Side-chain requirements of a minibinder against a mycobacterial DUF222 protein

The site on this DUF222 domain-containing protein from Mycobacterium posed a mixed chemical problem. Leucines and aromatic rings lay among acidic and basic side chains, across both helices and loops, so a binder had to cover nonpolar surface while accommodating charges of either sign.

Target sequence: MSAGQQLRAALDAALKRESKKLGQPVRWDERERQHVDAACRAADAVELLDQRITAEQAGEQRGSIIVKYLAERRLQDDKVSEHLRWLQLDEFAPLKSPQHVAAGQARWAGVQRGRKGTA

Starting minibinder, 75 residues: RDAFKEELFADVDEDSPSYPFLEHFYEFARNRDPRDRRAIIEAALRLFRALVRAGNLITWRLRRIYEFLEREYRR

A model of the two together, with the target as the first chain:
């Protein structure tokens, strides 16, 4: 099972848990589904890059190639995180935090301590 | 003009059954008066429960917003 398939299964499991809690089906709408799809595609890209990094480390260990793979992997991993933050409602971080931060969406974990308003 | 508002109402028509709920959530986000905020939450929670009773589609984001507001109300 690919990394993207595993991520989709985890997201679908989260959806099933919320459906059970509510007593009624909770579903992805079209925009939510697009974020799920994009996150899963980026997760597959991370897995591919991990495989290429592993192969290079086990072989010629060419530094410039490893650096390129690590840079691209970071970009793809950031994409996974971006879509998951959107789905996990990181954009609501300012609302969970009474302080309402201007960039609070990017600081979801840091603002859960109860702060700041929206900008 | 508000990025939060744009994300919140993305792909949501004013005629959608969920629009009043999202509108109340947006009002909650903007309001600084504790008494007003609590009244807005109470109204939003009633609107969400009405969506469920009517058998409307409950999306992932609607459920997450409701869960957040419910926790805020209990604080």
């Amino acid at each position: 099972m690919s990394a993207g398939q595993q991520l989709r299964a985890a997201l679908d499991a989260a959806l099933k848990r919320e459906s059970k809690k509510l007593g009624q089906p909770v579903r992805w709408d079209e925009r939510e589904r697009q974020h799920v799809d994009a996150a899963c595609r980026a997760a597959d890209a991370v897995e591919l890059l991990d495989q290429r990094i592993t192969a290079e480390q086990a072989g010629e260990q060419r530094g410039s190639i490893i650096v390129k793979y690590l840079a691209e992997r970071r970009l793809q991993d950031d994409k996974v995180s971006e879509h998951l933050r959107w789905l996990q409602l990181d954009e609501f971080a300012p609302l969970k935090s009474p302080q309402h931060v201007a960039a609070g969406q990017a600081r979801w974990a840091g603002v859960q301590r109860g702060r700041k308003g929206t900008a | 003009r508000d990025a939060f508002k744009e994300e919140l109402f993305a792909d949501v028509d004013e005629d959608s059954p969920s629009y009043p709920f999202l509108e109340h959530f947006y009002e909650f986000a903007r309001n600084r008066d504790p008494r007003d905020r609590r009244a807005i939450i109470e109204a939003a929670l009633r609107l969400f429960r009405a969506l469920v009773r009517a058998g409307n589609l409950i999306t992932w984001r609607l459920r997450r917003i409701y869960e957040f507001l419910e926790r805020e109300y209990r604080r």

All structures were computed, and each effect was inferred by comparing predicted interfaces rather than measured. Every candidate carried substitutions in the binder and was compared with the baseline, the best design up to that point.

The first candidate, p.Glu7Arg, replaced a helix 1 glutamate that formed a salt bridge with target Arg31 and a hydrogen bond with target Trp86. In this binder, the substitution boosted predicted binding, and it was carried forward. In a shifted pose, Arg7 lay against target Trp86 and Leu89, paired with Glu91 and hydrogen-bonded to the backbone of Arg85 and Trp86. Binder Trp60 also gained contact with target Glu32 and Trp108, and binder Arg61 paired with target Asp29 while leaving Trp86. The benefit may have come from both arginine's long, charged side chain and this repositioning.

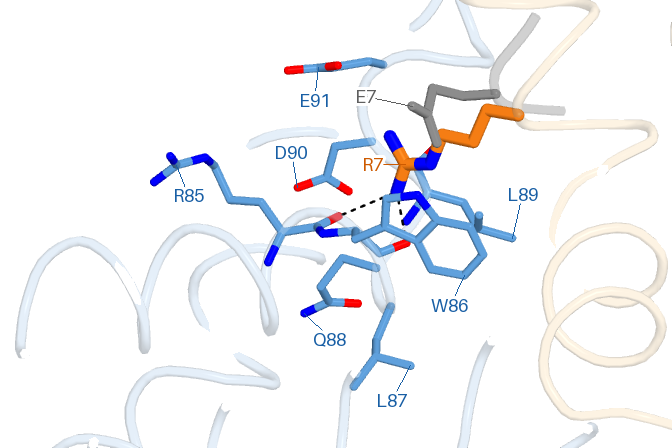
Substitution p.Glu7Arg, with the old side chain in gray, the new one in orange and target residues, including Trp86, Leu89 and Glu91, in blue. Throughout, dashed lines are the polar contacts of just the one model drawn; the discussion ignores those that don't recur across predictions.

The substitution p.Phe4Leu removed a helix 1 ring that rested on target Phe92. The variant's predicted affinity roughly matched the baseline, which was retained. Leucine still touched Phe92, suggesting that a smaller nonpolar group sufficed, although helix 4 lost contacts with target Phe92 and Lys96.

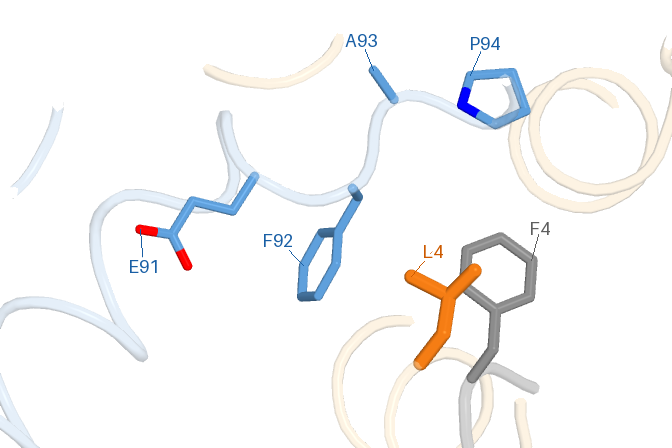
Substitution p.Phe4Leu beside target Glu91, Phe92 and Pro94.

Also in helix 1, p.Ala3Pro changed a residue with no stable target contact. Predicted affinity was classed as unaltered, and the change was not kept. Proline likewise stayed clear of the target and was probably tolerated because it disturbs a helix least near its start.

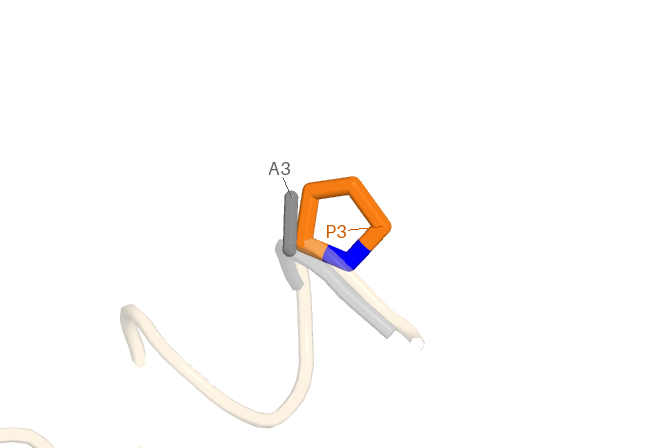
Substitution p.Ala3Pro, with no target residue near enough to draw.

The next candidate was p.Ala10Asp + p.Phe25Met + p.Trp60Glu. Loop residue Ala10 touched target Arg31 and Trp86, and Phe25 in helix 2 touched target Phe92. Trp60 in helix 4 nestled among target Ala14, Leu15, Glu18, Trp28, Glu32 and Trp108, with hydrogen bonds to Arg27, Glu32 and Leu87. As a result of these substitutions, much predicted affinity was lost, and the set was discarded. The binder could not be placed reliably. A charge in the tryptophan's largely nonpolar pocket was a likely cause, although that change was not isolated.

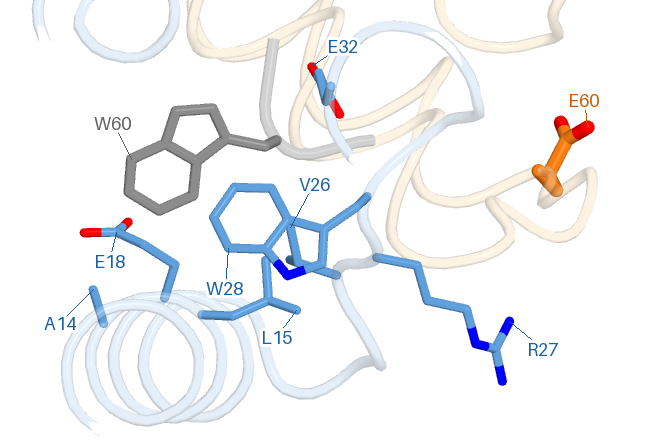
Substitution p.Trp60Glu laid onto the earlier pose, among target Ala14, Leu15, Glu18 and Trp28.

In helix 4, p.Tyr66His + p.Glu67Asn + p.Glu70Leu changed a cluster in which Glu67 sat near the like charge of target Glu18, while Tyr66 and Glu70 had no lasting contacts. In this binder, the combination strengthened modelled binding and became the baseline. Asn67 hydrogen-bonded to target Glu18, His66 grazed target Leu22, and Leu70 remained free of the target. Exchanging repulsion for a hydrogen bond was a plausible explanation, but no single substitution could be credited.

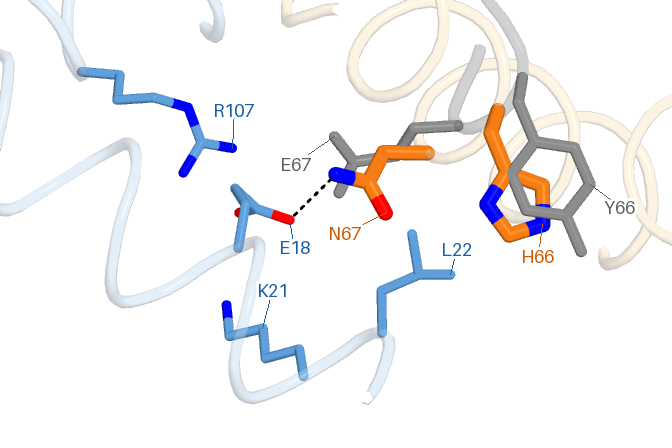
Substitutions p.Tyr66His + p.Glu67Asn near target Glu18, Lys21 and Leu22.

The substitution p.Arg61Met replaced a helix 4 arginine that formed salt bridges with target Asp29 and Glu32, bonded to Glu32 through its backbone and touched Leu89. This variant's predicted affinity fell far below the baseline, and it was dropped. No dependable pose emerged. Methionine offered length without charge, which suggested that the salt bridges mattered in this sequence.

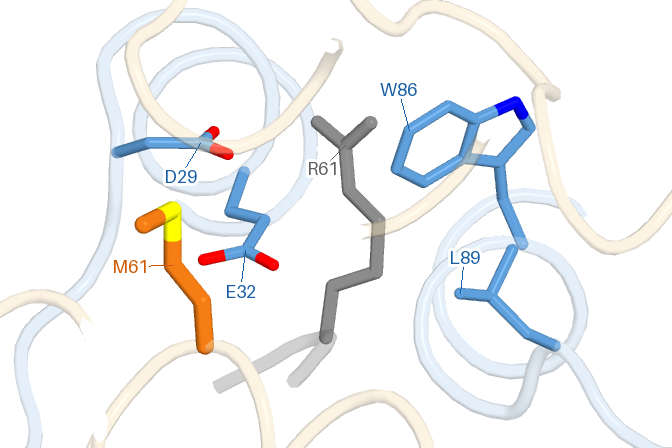
Substitution p.Arg61Met laid onto the earlier pose, near target Asp29, Glu32 and Leu89.

In helix 2, p.Phe25Glu changed a residue that no longer touched the target consistently. Predicted affinity was classed as severely compromised, so phenylalanine stayed. Glutamate made no steady contact either, but the pose moved, separating binder Arg7 from target Trp86, and binder Ala10 and Asp11 from target Arg31. The ring may have supported the binder's own fold.

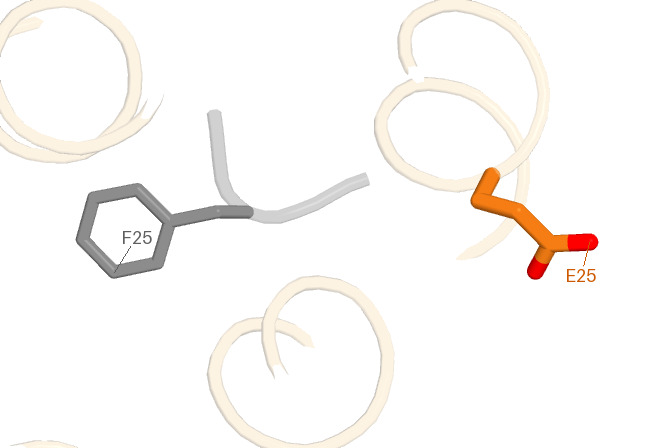
Substitution p.Phe25Glu, with the old binder laid onto the new pose and no target residue nearby.

At the amino terminus, p.Arg1Gly removed a side chain with no regular target partner. As a result, predicted affinity was neither gained nor lost, and the baseline stood. Glycine was equally unengaged, consistent with a position outside the interface.

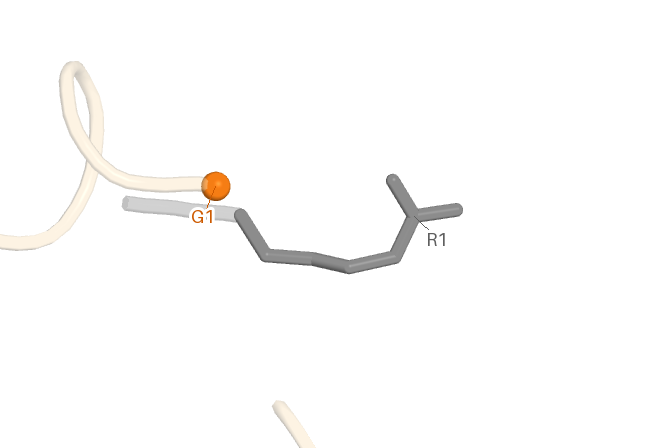
Substitution p.Arg1Gly, with no target residue in drawing range.

The candidate p.Phe4Leu + p.Ile40Leu + p.Arg63Gln spanned helices 1, 3 and 4. Phe4 touched target Phe92 and Pro94, Ile40 had no stable contact, and Arg63 lay across target Glu18, Leu22 and Val26, forming a salt bridge with Glu18. In this binder, the set did not appreciably alter predicted binding and was not adopted. Gln63 hydrogen-bonded to target Glu18 and still touched Val26, while Leu4 met target Glu91 and Phe92. The pose shifted, and renewed bonds from binder Arg7 to target Arg85, Trp86 and Glu91 may have offset the lost salt bridge.

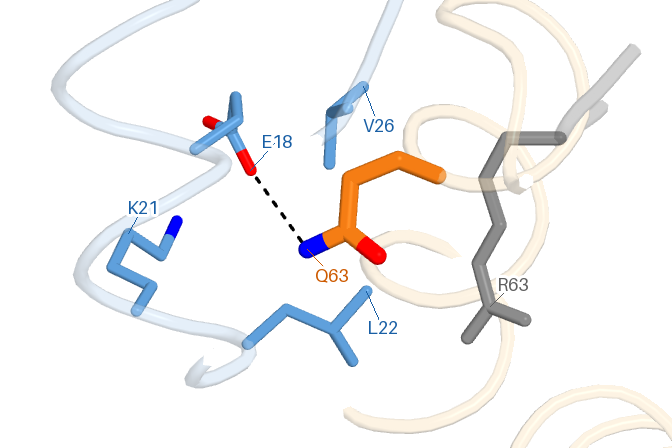
Substitution p.Arg63Gln beside target Glu18, Leu22 and Val26.

The substitution p.Phe4Leu was then tested alone on this baseline, where the ring contacted target Phe92 and Pro94. The variant's computed affinity was level with the baseline, which remained in place. Leucine made no steady contact this time, but binder Phe28 and Phe68 reached target Pro94, possibly compensating.

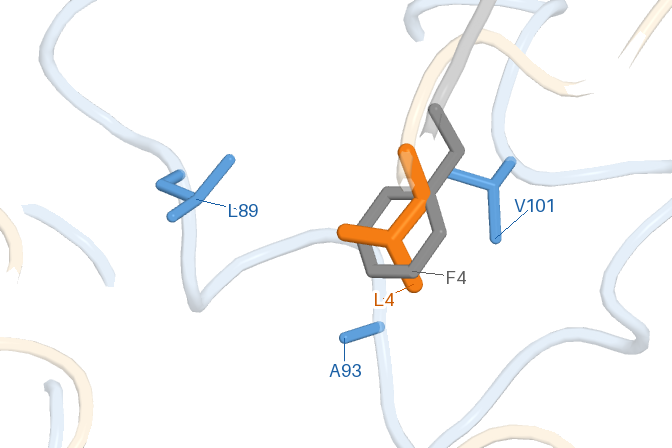
Substitution p.Phe4Leu, with the old binder laid onto the new pose, near target Leu89, Ala93 and Val101.

The loop substitution p.Asp13Gly removed an aspartate that did not engage the target. Its predicted affinity class was unaltered, and it was not retained. Glycine added no contact, and any extra flexibility apparently cost little.

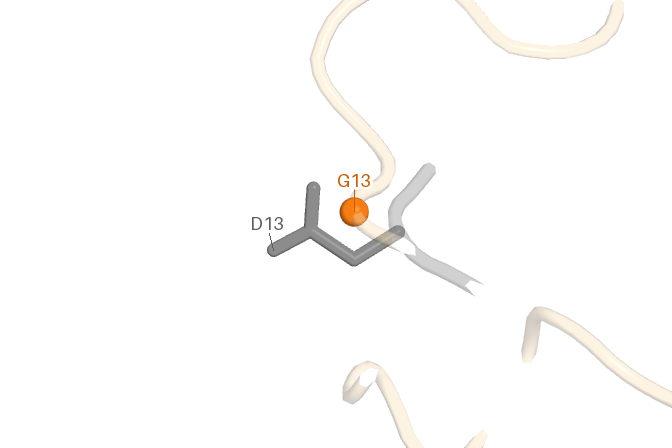
Substitution p.Asp13Gly, with no target residue close enough to show.

In helix 4, p.Glu72Ser shortened a side chain that hydrogen-bonded to target His100. The change brought neither gain nor loss of predicted affinity and was set aside. Serine did not keep the bond, which therefore seemed dispensable.

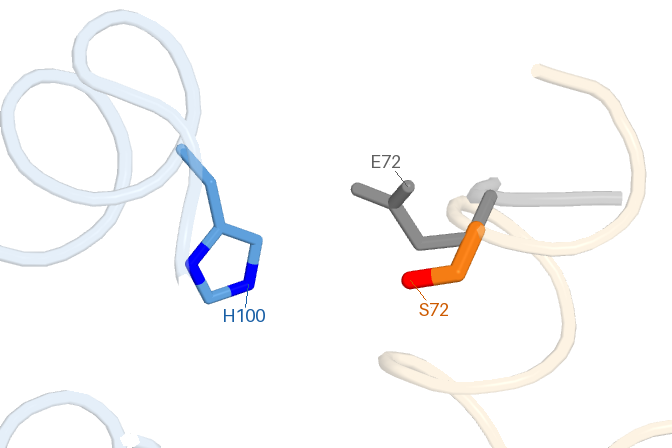
Substitution p.Glu72Ser beside target His100.

With p.Arg61Val, a short, branched residue replaced the arginine that paired with target Asp29 and Glu32. In this binder, valine sharply reduced predicted binding and was rejected. The complex could not be modelled with confidence. Loss of charge pairing was again a likely factor, perhaps compounded by valine's low preference for helices.

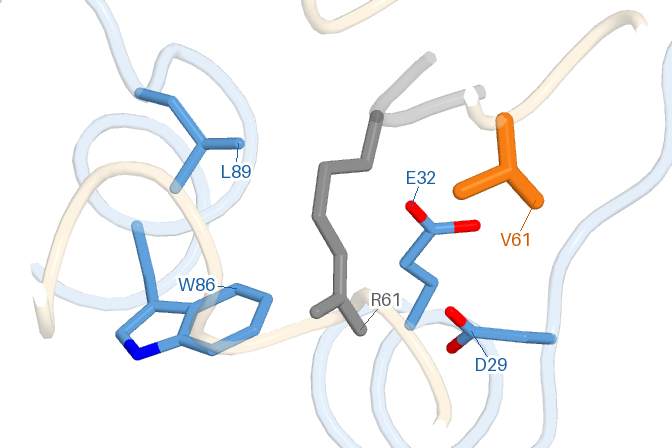
Substitution p.Arg61Val laid onto the earlier pose, near target Asp29, Glu32 and Trp86.

The candidate p.Phe48Val + p.Glu72Met + p.Arg75Val altered a helix 3 ring resting on target Leu22, the glutamate bonded to target His100, and an unengaged terminal arginine. The variant's predicted affinity decreased greatly relative to the baseline, which was kept. None of the new residues held a target contact. In the shifted pose, binder Phe4, Arg7 and Ala10 left target Phe92, Trp86 and Arg31, respectively, although binder Asp11 reached Trp86. Since position 72 had tolerated serine, loss of the ring was the leading, unproven explanation.

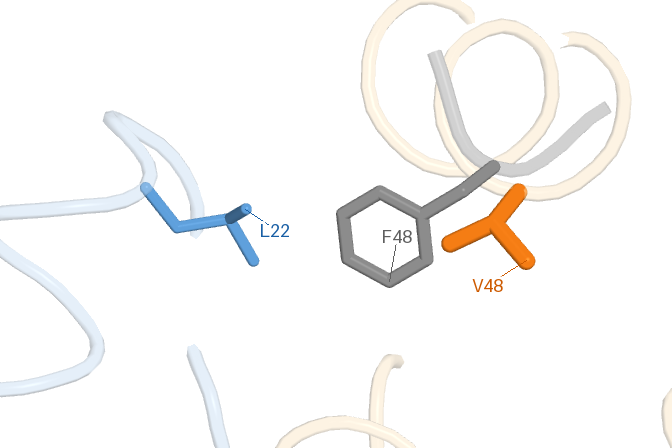
Substitution p.Phe48Val beside target Leu22.

Next came p.Phe4Leu + p.Leu57Glu + p.Arg61Met. Phe4 touched target Phe92 and Pro94, loop residue Leu57 leaned on target Arg27, and Arg61 paired with target Asp29 and Glu32. Predicted affinity was classed as unaltered, and the baseline stood. Met61 lacked the salt bridges but kept the backbone bond to target Glu32 and the contact with Leu89. Glu57 added a salt bridge to target Arg27, Leu4 touched target Phe92, and binder Arg7 bonded to the backbone of target Trp86. Because p.Arg61Met alone had been so damaging, the accompanying substitutions appeared to compensate, most plausibly through the new salt bridge.

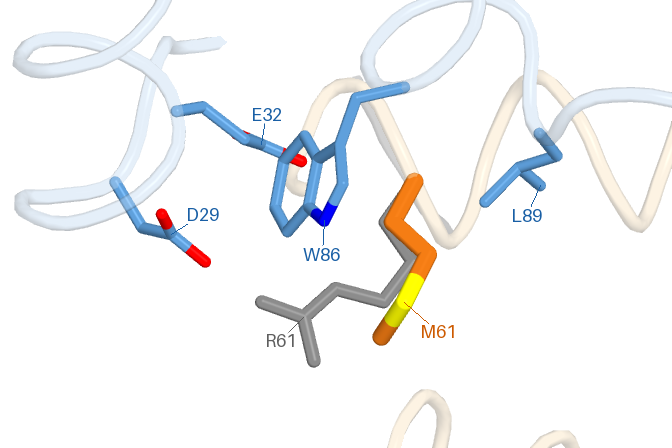
Substitution p.Arg61Met among target Asp29, Glu32, Trp86 and Leu89.

The single substitution p.Arg61Leu also removed the partner of target Asp29 and Glu32, with binder Leu57 in place. As a result, a large share of predicted affinity was lost, and arginine was retained. No trustworthy pose was obtained. As with methionine and valine, nonpolar bulk alone seemed unable to replace the charge.

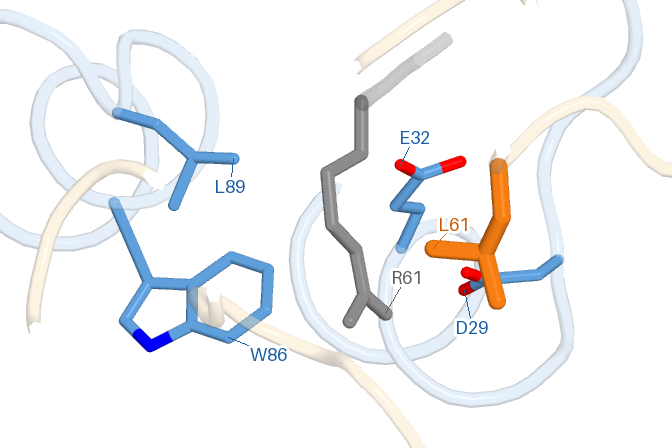
Substitution p.Arg61Leu laid onto the earlier pose, near target Asp29, Glu32 and Leu89.

In helix 4, p.Arg64Asn replaced an arginine that paired with target Asp90 but lay near the positive charge of target Arg107. In this binder, the substitution reduced predicted binding and was not kept. Asn64 hydrogen-bonded to the backbone of target Leu87. Meanwhile, target Glu32 lost its packing with binder Trp60 and its salt bridge with binder Arg61, and binder Arg63 left target Leu22. These losses, with that of the Asp90 pair, probably outweighed any relief from repulsion.

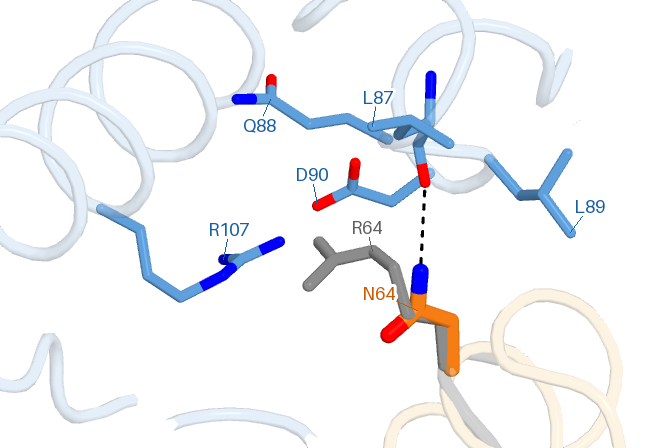
Substitution p.Arg64Asn near target Leu87, Asp90 and Arg107.

The candidate p.Thr59Ser + p.Trp60Phe + p.Arg63Phe changed the region around the start of helix 4. Thr59 touched target Asp29, Trp60 filled the pocket that included target Ala14, Leu15, Trp28 and Trp108, and Arg63 paired with target Glu18. The variant's predicted affinity dropped far below the baseline, and it was discarded. Ser59 kept its contact. Phe60 preserved the hydrogen bonds made by its backbone but lost packing against target Ala14, Glu32 and Trp108 and, lacking an indole NH, the bond to Leu87. Phe63 retained packing without the salt bridge, and binder Arg61 no longer paired with target Glu32. An underfilled pocket and weaker charge pairing could both have contributed.

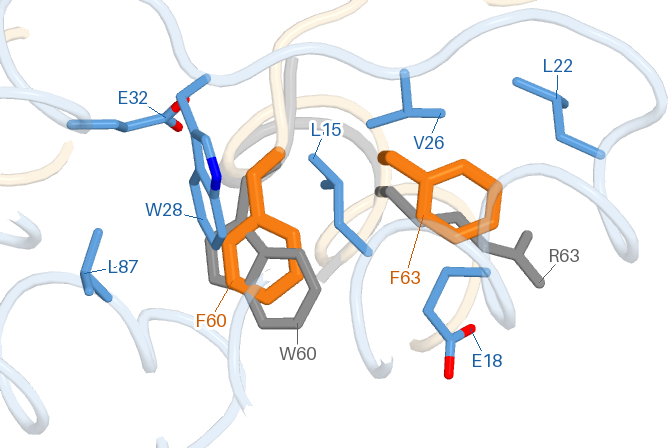
Substitutions p.Trp60Phe + p.Arg63Phe among target Leu15, Glu18, Trp28 and Leu87.

The best design overall carried p.Glu7Arg + p.Tyr66His + p.Glu67Asn + p.Glu70Leu. Its predicted binding was far better than that of the starting design, and its interface was modelled with confidence.

Final sequence: RDAFKERLFADVDEDSPSYPFLEHFYEFARNRDPRDRRAIIEAALRLFRALVRAGNLITWRLRRIHNFLLREYRR

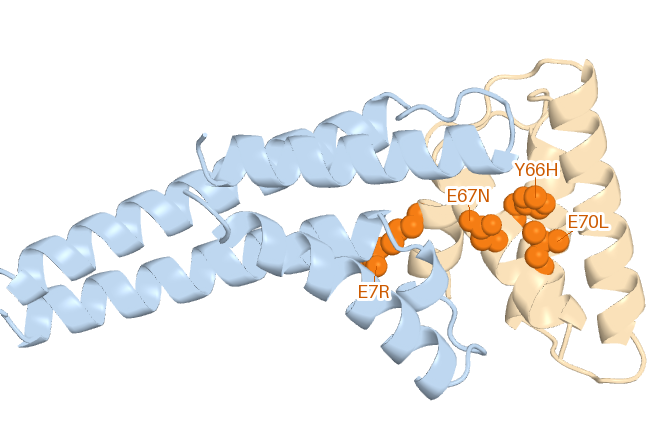
The whole final complex, with the target in pale blue, the binder in pale orange and side chains that differ from the start as orange spheres.

Taken together, the predictions favored an interface centered on helix 4 and the preceding loop, where binder Ile58 and Trp60 bonded backbone to backbone with target Arg27. They favored tryptophan at position 60 to fill the nonpolar pocket, although it was only ever replaced alongside other residues. Arginine was preferred at 61, facing target Asp29 and Glu32, at 64, facing target Asp90, and over glutamate at 7, along target Trp86 and Leu89. Near target Glu18, combined substitutions pointed to hydrogen-bond donors, with asparagine at 67 and arginine or glutamine at 63. Binder positions 1, 3, 4, 13 and 72 each tolerated a single substitution without benefit.

The predictions argued against glutamate in place of binder Phe25, despite its lack of steady target contact, and less directly against shrinking binder Phe48 or placing an acid at 60 or 67. They also disfavored a nonpolar residue at 61 unless other changes compensated, as a glutamate at 57 paired with target Arg27 may have done.